The starting design is a 117-residue nanobody that sits against a patch made largely of loops on an alpha 1,4-glycosyltransferase domain-containing protein from Aphanomyces euteiches. All structures and binding effects described here are computed, not measured.

The target, possibly one domain of the full protein: MFYDSAFRPILQADMLKLFALYYLGGLVVDLDVELLKPFPQAWTGIEAPIASCDVVVGIESDCYDDDCVKYFDRKGQVQNWAMFARRPRSPFLGELLEFIVAKYHAMTPLNEDTQVQEVAGSGPITDFIQRYGNFSHPHYHIQASAAGETLESDPSSILRIQKHNEEVCIVGSRYTGGGCKGQPECLVSHLFEGSWH

The starting binder: DVQLVESGGGVVQPGGSLRLSCVASGYSIKKFVMGWYRQAPGKEREKVAHIEGGDITYYADSAKGRFTISRDESKNTVYLQMNSLRPEDTAAYYCRATEYYGPDYYWGQGTLVTVSS

Here is the predicted structure of the unmutated complex.
């Protein structure tokens, strides 16, 4: 897979999450994630709006303008702290893993200290989703006005990509995004900086 | 094991109507998200509609306002009422049952719908 002399702990963790999801299916979360609603009930249960989804990835933040790159790697970035796959060997995840391997090789001859989060983190996953869904940019939760483009996010929406007999659901920021705690749709809370206590 | 058998396809003129049926056997449809999908020649299979418990429905944009998904639990059957049919609705239509709380899903064999003058 990757050669060992430059292998970084953060790259190992991000890749392990994707491999675990690909080979085992289920729900993969970071250790600093709190489940606000139970698995599997809130994800695949009779009351879950995502019960038909074969893969679930969520928008991290409703930030789609040029100022977003001050705070995020991409506009309309997905989060990488909670992802779901109904079955092992999702075609979406298989293609994502291939995309990541190709991206890693394209970064050669980079030195060992390059930003390894740009290999398997939220940024690359966002880039892949745009390619996989054939989107021109990360506006799949944005509506444009008829006279001119006005960015209006729908944080409760579910974008459903049908490919390879699989439904990949990109859920709005109210489901798994940063700061969704308190919203009725919110499934997880990411306990990062400032969450001690 | 769940078996799904679709019926009701056929040839209709533009503006016509068809009602598709999907009869399930083996398990009650109450245990699944029941969906209708279609595949036109040379295209990927796409979701048209699904129905969940409490008769909560979802429709793809191409189907909204023209198609209605419904179910009859006593007959273990899911329906797709298709009105105002257009040539671009020509496809093989498939029923899918997606298990609640589990990993399993099932496809029917499909029924053909052709919309042409």
């Amino acid at each position: 897979m990757f050669y060992d002399s430059a292998f970084r702990p953060i790259l190992q963790a991000d890749m392990l999450k994707l491999f675990a999801l690909y080979y085992l299916g289920g729900l993969v979360v970071d250790l600093d994630v709190e489940l606000l609603k139970p698995f599997p009930q809130a994800w695949t249960g009779i009351e879950a709006p995502i019960a038909s989804c074969d893969v679930v990835v969520g928008i991290e933040s409703d930030c789609y303008d040029d100022d977003c790159v001050k705070y995020f790697d991409r506009k309309g970035q997905v989060q990488n702290w909670a992802m779901f796959a109904r079955r092992p060997r999702s075609p979406f995840l298989g293609e994502l893993l291939e995309f990541i391997v190709a991206k890693y090789h394209a970064m050669t001859p980079l030195n060992e200290d390059t930003q390894v989060q740009e290999v398997a983190g939220s940024g690359p996953i966002t880039d892949f989703i745009q390619r996989y869904g054939n989107f021109s940019h990360p506006h799949y939760h944005i509506q444009a006005s008829a006279a001119g483009e006005t960015l209006e996010s729908d944080p409760s929406s579910i974008l459903r990509i049908q490919k390879h007999n699989e439904e990949v659901c990109i859920v709005g920021s109210r489901y798994t995004g940063g700061g969704c705690k308190g919203q009725p749709e919110c499934l997880v809370s990411h306990l990062f900086e400032g969450s001690w206590h | 094991d769940v078996q799904l058998v679709e019926s009701g396809g056929g040839v209709v003129q533009p503006g016509g109507s068809l009602r598709l049926s999907c009869v399930a056997s083996g398990y009650s449809i109450k245990k699944f998200v029941m969906g209708w999908y279609r595949q036109a020649p040379g295209k990927e299979r796409e979701k048209v509609a699904h129905i969940e418990g409490g008769d909560i429905t979802y429709y793809a944009d191409s189907a909204k306002g023209r198609f209605t998904i419904s179910r009859d639990e006593s007959k273990n059957t899911v329906y797709l009422q298709m009105n105002s049919l257009r040539p671009e609705d020509t496809a093989a239509y498939y029923c899918r049952a997606t298990e609640y709380y589990g990993p399993d899903y099932y496809w029917g064999q499909g029924t053909l719908v052709t919309v042409s003058s």

Residues are numbered sequentially along each chain, without an antibody numbering scheme. In the binder's CDR3, Tyr100 and Tyr101 lie along the target stretch from Gln41 to Ala51, and Arg96 forms a salt bridge with target Asp54. Binder Thr98 and the backbones of Glu99 and Gly102 meet target Arg86, while binder Tyr105 leans on target Arg87. Outside CDR3, binder Val33 touches target Ala51 and Ser52, binder Tyr58 rests on target Arg160, and framework Lys47 pairs with target Glu167.

Each step mutates the best binder so far, the baseline, and is judged against it.

With p.Tyr105Arg installed in CDR3, the design is predicted to be a far inferior binder, and the baseline stands. The tyrosine lies against target Arg87, whereas the variant cannot be placed on the target with confidence. An aromatic ring is a good partner for arginine's flat guanidinium group, and the mutation plausibly exchanges that pairing for repulsion between positive charges.

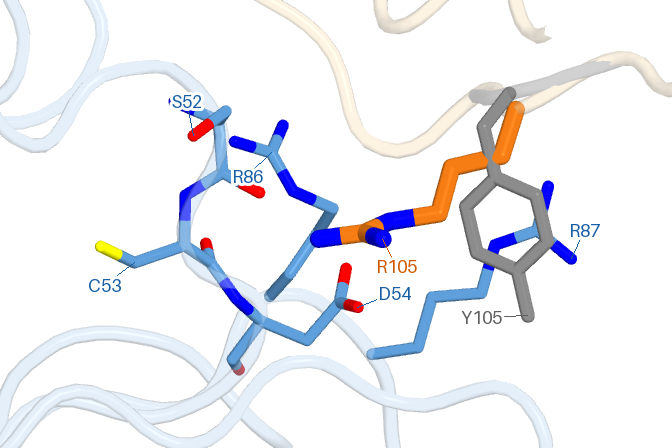
The p.Tyr105Arg variant laid onto the earlier pose, with the old side chain gray, the new one orange, and target Ser52, Cys53, Asp54, Arg86 and Arg87 blue. These views use one predicted model apiece and draw its polar contacts as dashes; some don't hold up in repeat predictions, and the text doesn't count them.

If p.Glu52Asn is made in CDR2, binding is expected to improve, and this variant becomes the baseline. The glutamate only grazes the target loop, but the asparagine hydrogen-bonds to the backbone of target Ile46 and Ala48. Binder Gly53 gains a backbone bond to target Ile46 and binder Ile56 meets target Glu47, although binder Tyr101 gives up its bond to target Ile46. An amide can donate hydrogen bonds where a carboxylate cannot, which may suit this exposed backbone.

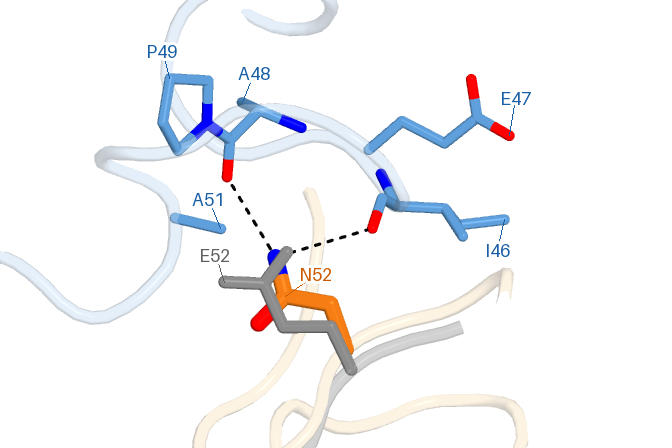
The p.Glu52Asn site beside target Ile46, Glu47, Ala48, Pro49 and Ala51.

For p.Tyr58Gln in CDR2 together with p.Tyr101Thr in CDR3, the predicted effect is strongly unfavorable, and neither is kept. One lost ring lies on target Arg160, the other across target Pro40, Gln41, Gly45 and Ile46. No reliable complex emerges with the smaller polar replacements, and their shares of the damage cannot be separated.

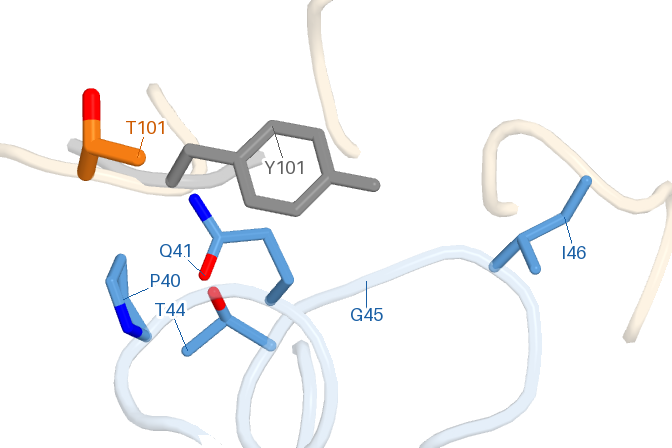
The p.Tyr101Thr site with target Pro40, Gln41, Thr44, Gly45 and Ile46.

With p.Glu99Tyr and p.Tyr105Asp installed in CDR3, the modelled binder proves much inferior, and both are dropped. In the baseline, the backbone of binder Glu99 bonds to target Arg86 and binder Tyr105 covers target Arg87; the variant's placement is uncertain. Aspartate might seem a natural partner for arginine, but opposite charge is not enough in this combination.

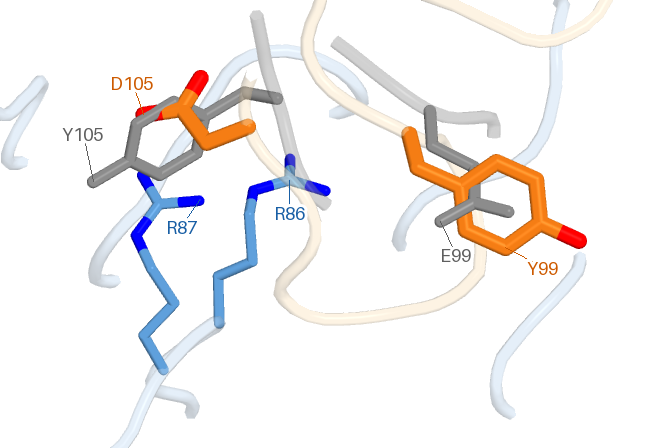
The mutations p.Tyr105Asp and p.Glu99Tyr with target Arg86 and Arg87.

If p.Glu99Ile is made alone, predicted binding is severely compromised, so the glutamate stays. No dependable binding mode is found. The contacts do not explain this, since the bond to target Arg86 uses backbone atoms that isoleucine also has. A branched, hydrophobic side chain may instead disturb the shape of CDR3.

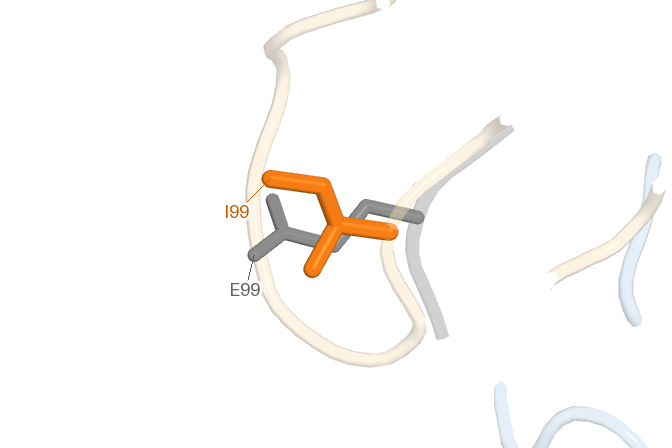
The p.Glu99Ile site, with no target residue near enough to be drawn.

For p.Gly53Asn in CDR2 with p.Tyr101Leu in CDR3, the computed effect on binding is unfavorable, and the baseline holds. The leucine retains most of the tyrosine's contacts, including the main-chain pairing with target Thr44, but no longer reaches target Ile46. Binder position 53 loses its backbone bond to that same residue, while binder Asn52 and Ile56 release target Ala48 and Glu47, respectively. Glycine's flexibility may help CDR2 fit, though either mutation could be responsible.

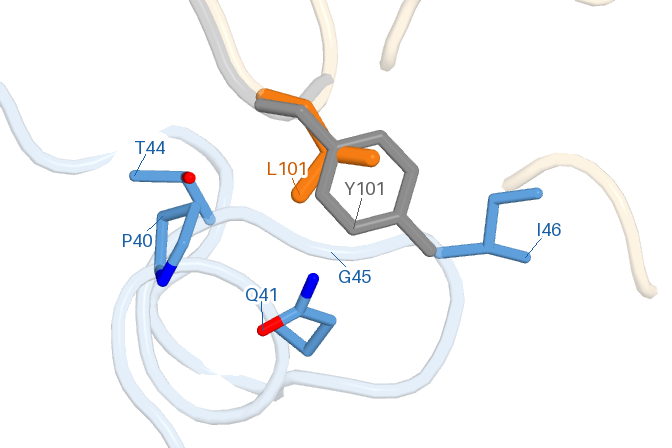
The p.Tyr101Leu site among target Pro40, Gln41, Thr44, Gly45 and Ile46.

With p.Val33His installed in CDR1, the design is predicted to be a roughly equivalent binder, and valine is retained. Histidine touches target Ala51 and Ser52 just as valine does, suggesting room for a larger side chain. CDR2 loses some contact with target Ile46, Glu47 and Ala48, at no evident net cost.

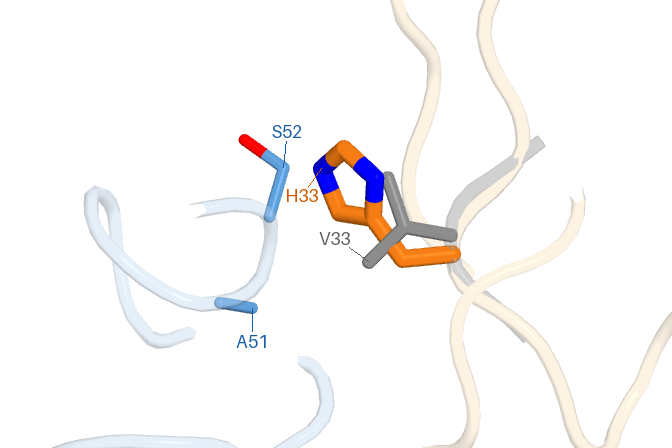
The p.Val33His site next to target Ala51 and Ser52.

If p.Tyr100His is made in CDR3, binding is expected to be badly compromised, and the mutation is discarded. The tyrosine spreads over target Gly45, Ile46 and Ala51, while the histidine variant has no well-defined position on the target. This largely nonpolar surface probably prefers the broader ring to a small, polar imidazole.

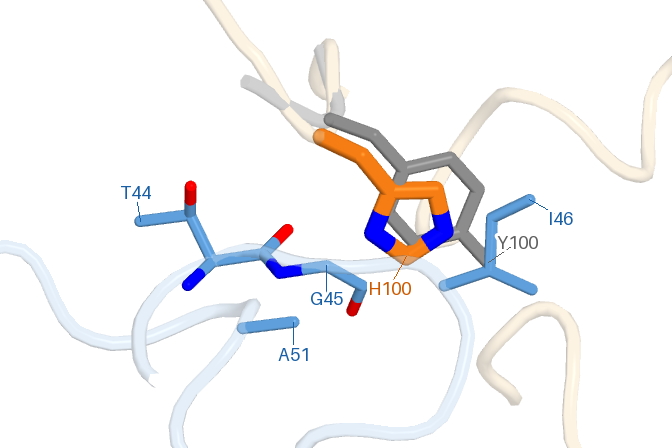
The p.Tyr100His site with target Thr44, Gly45, Ile46 and Ala51.

For p.Tyr101Pro, the predicted effect is highly unfavorable, leaving the baseline unchanged. Binder Tyr101 uses both ring and main chain, the latter hydrogen-bonding to target Thr44, and with proline no trustworthy complex is obtained. Proline removes the aromatic surface, lacks a backbone NH and restricts the loop's geometry, any of which could matter.

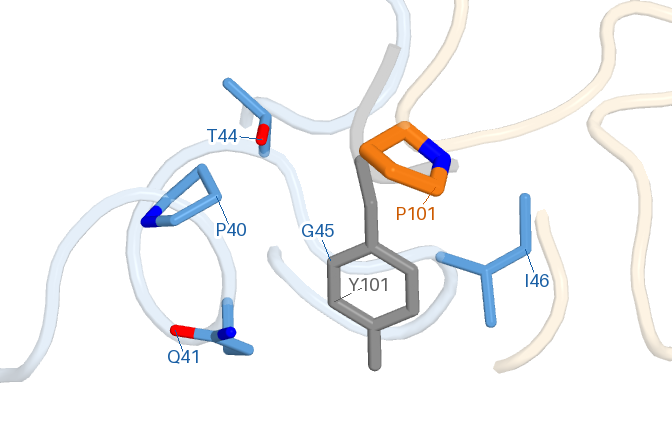
The p.Tyr101Pro site beside target Pro40, Gln41, Thr44, Gly45 and Ile46.

With p.Asn52Arg and p.Gly54Lys installed in CDR2, the modelled binder proves superior, and both enter the baseline. The arginine keeps the asparagine's bond to the backbone of target Ile46, though not that to target Ala48, and the lysine finds no lasting partner. Binder Tyr101 regains its bond to target Ile46 as binder Gly53 and Ile56 lose their contacts. This exchange does not clearly explain the gain, and the step cannot assign it to either mutation.

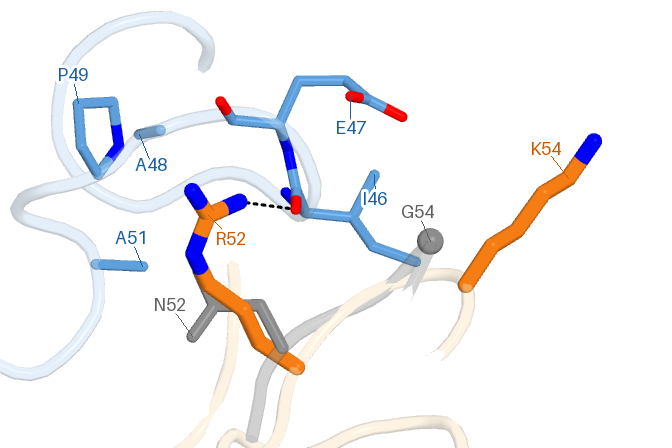
The mutations p.Asn52Arg and p.Gly54Lys with target Ile46, Glu47, Ala48, Pro49 and Ala51.

If p.Thr98Ile is made in CDR3, predicted binding is essentially untouched, and threonine stays. The contact at this position shifts from target Arg86 to target Ser52. Binder Arg52 engages target Ile46 and Ala48 more closely, while binder Val33 leaves target Ser52 and binder Glu99 loses its bond to target Arg86. Gains and losses appear to cancel.

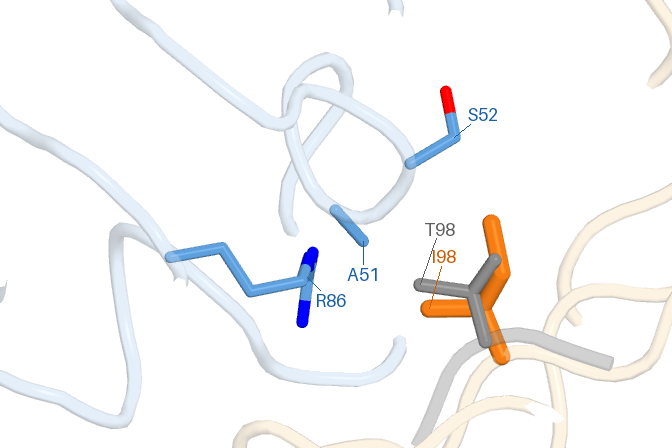
The p.Thr98Ile site with target Ala51, Ser52 and Arg86.

For p.Pro103Phe in CDR3, the computed effect on binding is favorable, and the mutation is carried forward. Proline merely brushes target Arg86 and Arg87, whereas phenylalanine settles among target Phe39, Pro40, Thr44, Phe84 and Arg86. Covering this partly aromatic patch with a hydrophobic ring is the likely benefit. Binder Arg52 also gains a hold on target Ala48, and the bond from binder Glu99 to target Arg86 lapses.

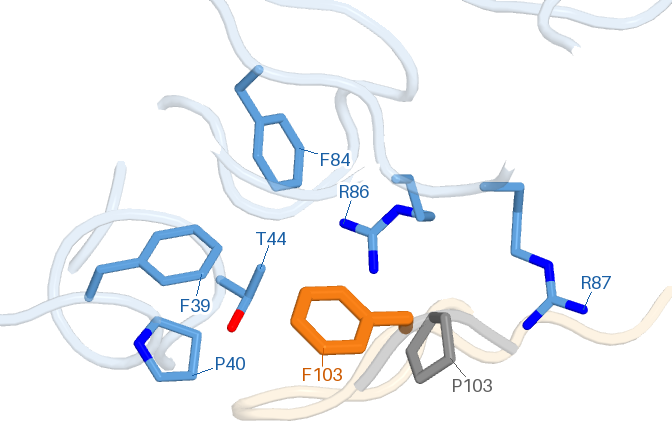
The p.Pro103Phe site among target Phe39, Pro40, Thr44, Phe84, Arg86 and Arg87.

With p.Tyr101Ile installed, the design is expected to be a greatly inferior binder and is set aside. Isoleucine preserves the backbone bonding to target Thr44 and touches target Pro40, Gln41 and Gly45, but the hydrogen bond to the backbone of target Ile46 disappears. An earlier baseline manages without that bond, so the shape and reach of the ring probably count as well. That reading also fits the threonine, leucine and proline variants.

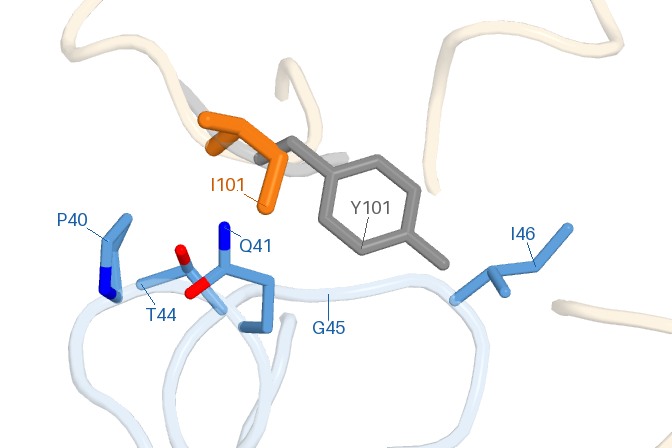
The p.Tyr101Ile site with target Pro40, Gln41, Thr44, Gly45 and Ile46.

If p.Tyr105Leu is made, modelled binding is heavily compromised, and tyrosine remains. In this baseline the ring spans target Arg86 and Arg87, while leucine reaches only the latter. Hydrogen bonds from binder Lys47 to target Ser52 and from binder Arg52 to target Ile46 also vanish. Alongside the arginine and aspartate variants, this suggests that neither charge nor aliphatic bulk replaces a flat aromatic face here.

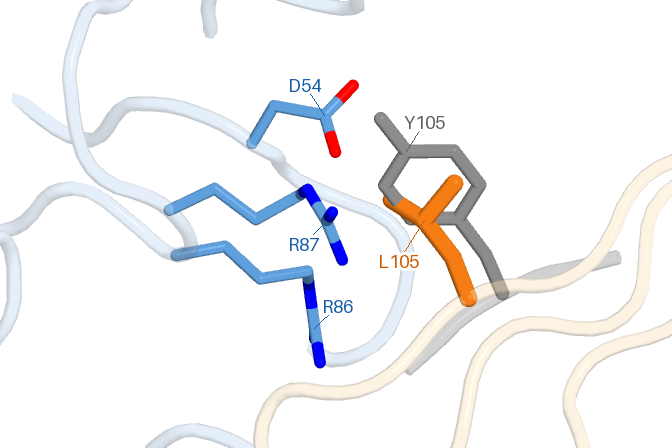
The p.Tyr105Leu site beside target Asp54, Arg86 and Arg87.

For p.Arg52Ser with the reversion p.Phe103Pro, the predicted effect is unfavorable, and neither is adopted. Serine only skims target Ile46, where arginine bonds to the backbone of target Ile46, Glu47 and Ala48, and proline vacates the patch around target Phe39 and Phe84. The earlier single mutation at binder position 103 suggests that the reversion is costly, but serine's share is not isolated.

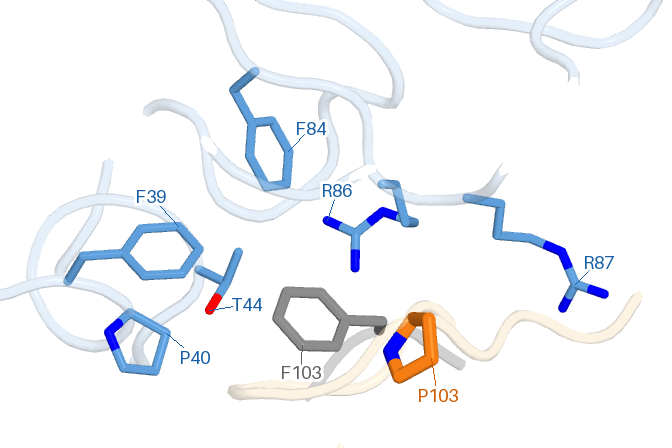
The p.Phe103Pro site with target Phe39, Pro40, Thr44, Phe84, Arg86 and Arg87.

With p.Tyr58Pro installed, the binder is computed to be far inferior, and the baseline stands. The tyrosine rests on target Arg160, and the variant cannot be reliably positioned. Loss of this pairing of ring and arginine may be the cause, as may distortion of the binder's backbone by proline.

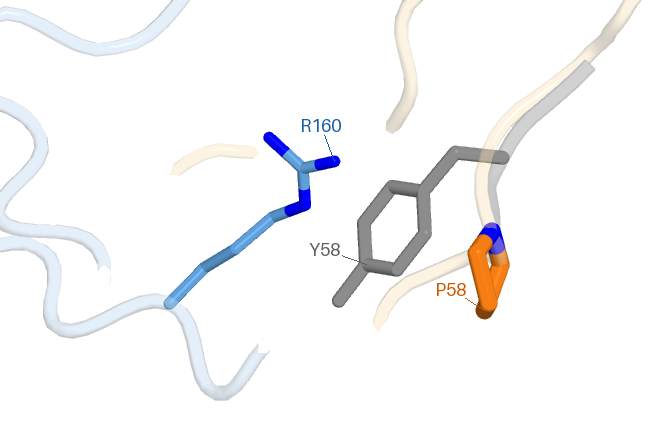
The p.Tyr58Pro site next to target Arg160.

If p.Arg52Gly is made, binding is expected to be compromised, so arginine is kept. Glycine makes no persistent contact in place of the hydrogen bonds and packing along target Ile46 to Ala48. Binder Lys54 forms a new salt bridge with target Glu47, which may cushion the loss.

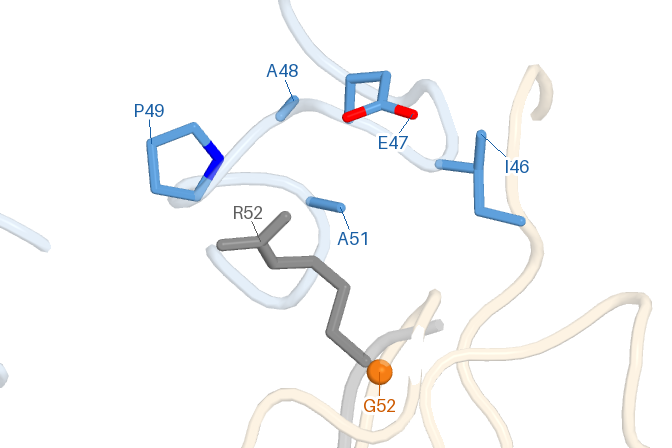
The p.Arg52Gly site with target Ile46, Glu47, Ala48, Pro49 and Ala51.

For p.Arg52Lys, the predicted effect on binding is strongly unfavorable, and the mutation is rejected. Lysine keeps the charge and the bonds to the backbone of target Ile46 and Ala48, but loses the packing against them and the bond to target Glu47. Binder Trp107 newly touches target Asn165. Positive charge alone thus seems insufficient, although the contacts do not explain why lysine costs more than glycine.

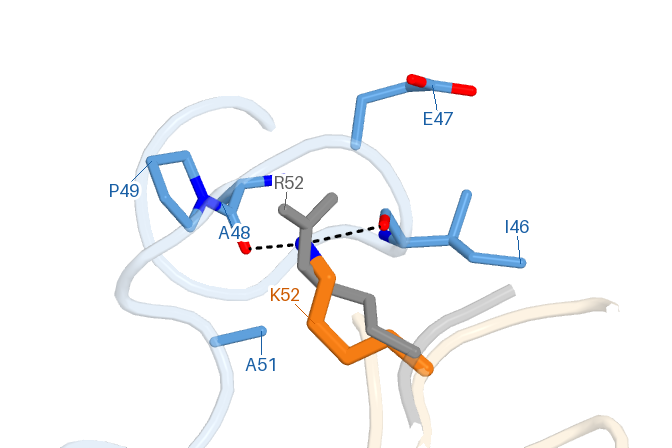
The p.Arg52Lys site beside target Ile46, Glu47, Ala48, Pro49 and Ala51.

The best design overall differs from the start by p.Glu52Arg, p.Gly54Lys and p.Pro103Phe. It is predicted to bind far better than the starting design, with a confidently modelled interface.

Its sequence is: DVQLVESGGGVVQPGGSLRLSCVASGYSIKKFVMGWYRQAPGKEREKVAHIRGKDITYYADSAKGRFTISRDESKNTVYLQMNSLRPEDTAAYYCRATEYYGFDYYWGQGTLVTVSS

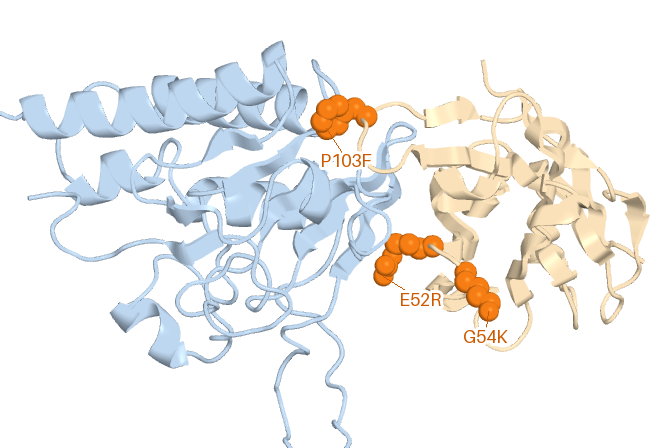
The whole final complex, with the target pale blue, the binder pale orange and the side chains that differ from the start as orange spheres.

Against this target, the predictions favor an aromatic CDR3. Binder Tyr100 and Tyr101 cover the surface around target Gly45 and Ile46, binder Phe103 occupies the patch by target Phe39 and Phe84, and binder Tyr105 lies across target Arg86 and Arg87. In CDR2 they favor tyrosine at position 58, against target Arg160, and arginine at position 52, which both packs and hydrogen-bonds along target Ile46 to Ala48. Binder Lys54 accompanies that arginine, but its own value is untested. So is that of the salt bridges from binder Lys47, Arg96 and Asp104 to target Glu167, Asp54 and Arg87, respectively.

Histidine at binder position 33 and isoleucine at 98 appear tolerated, without gain. The predictions disfavor exchanging the interface rings for smaller, aliphatic or charged side chains, placing proline at 58, 101 or 103, and replacing Glu99 with isoleucine. At binder position 52 they disfavor glutamate and glycine, and lysine is a poor stand-in for arginine despite its matching charge.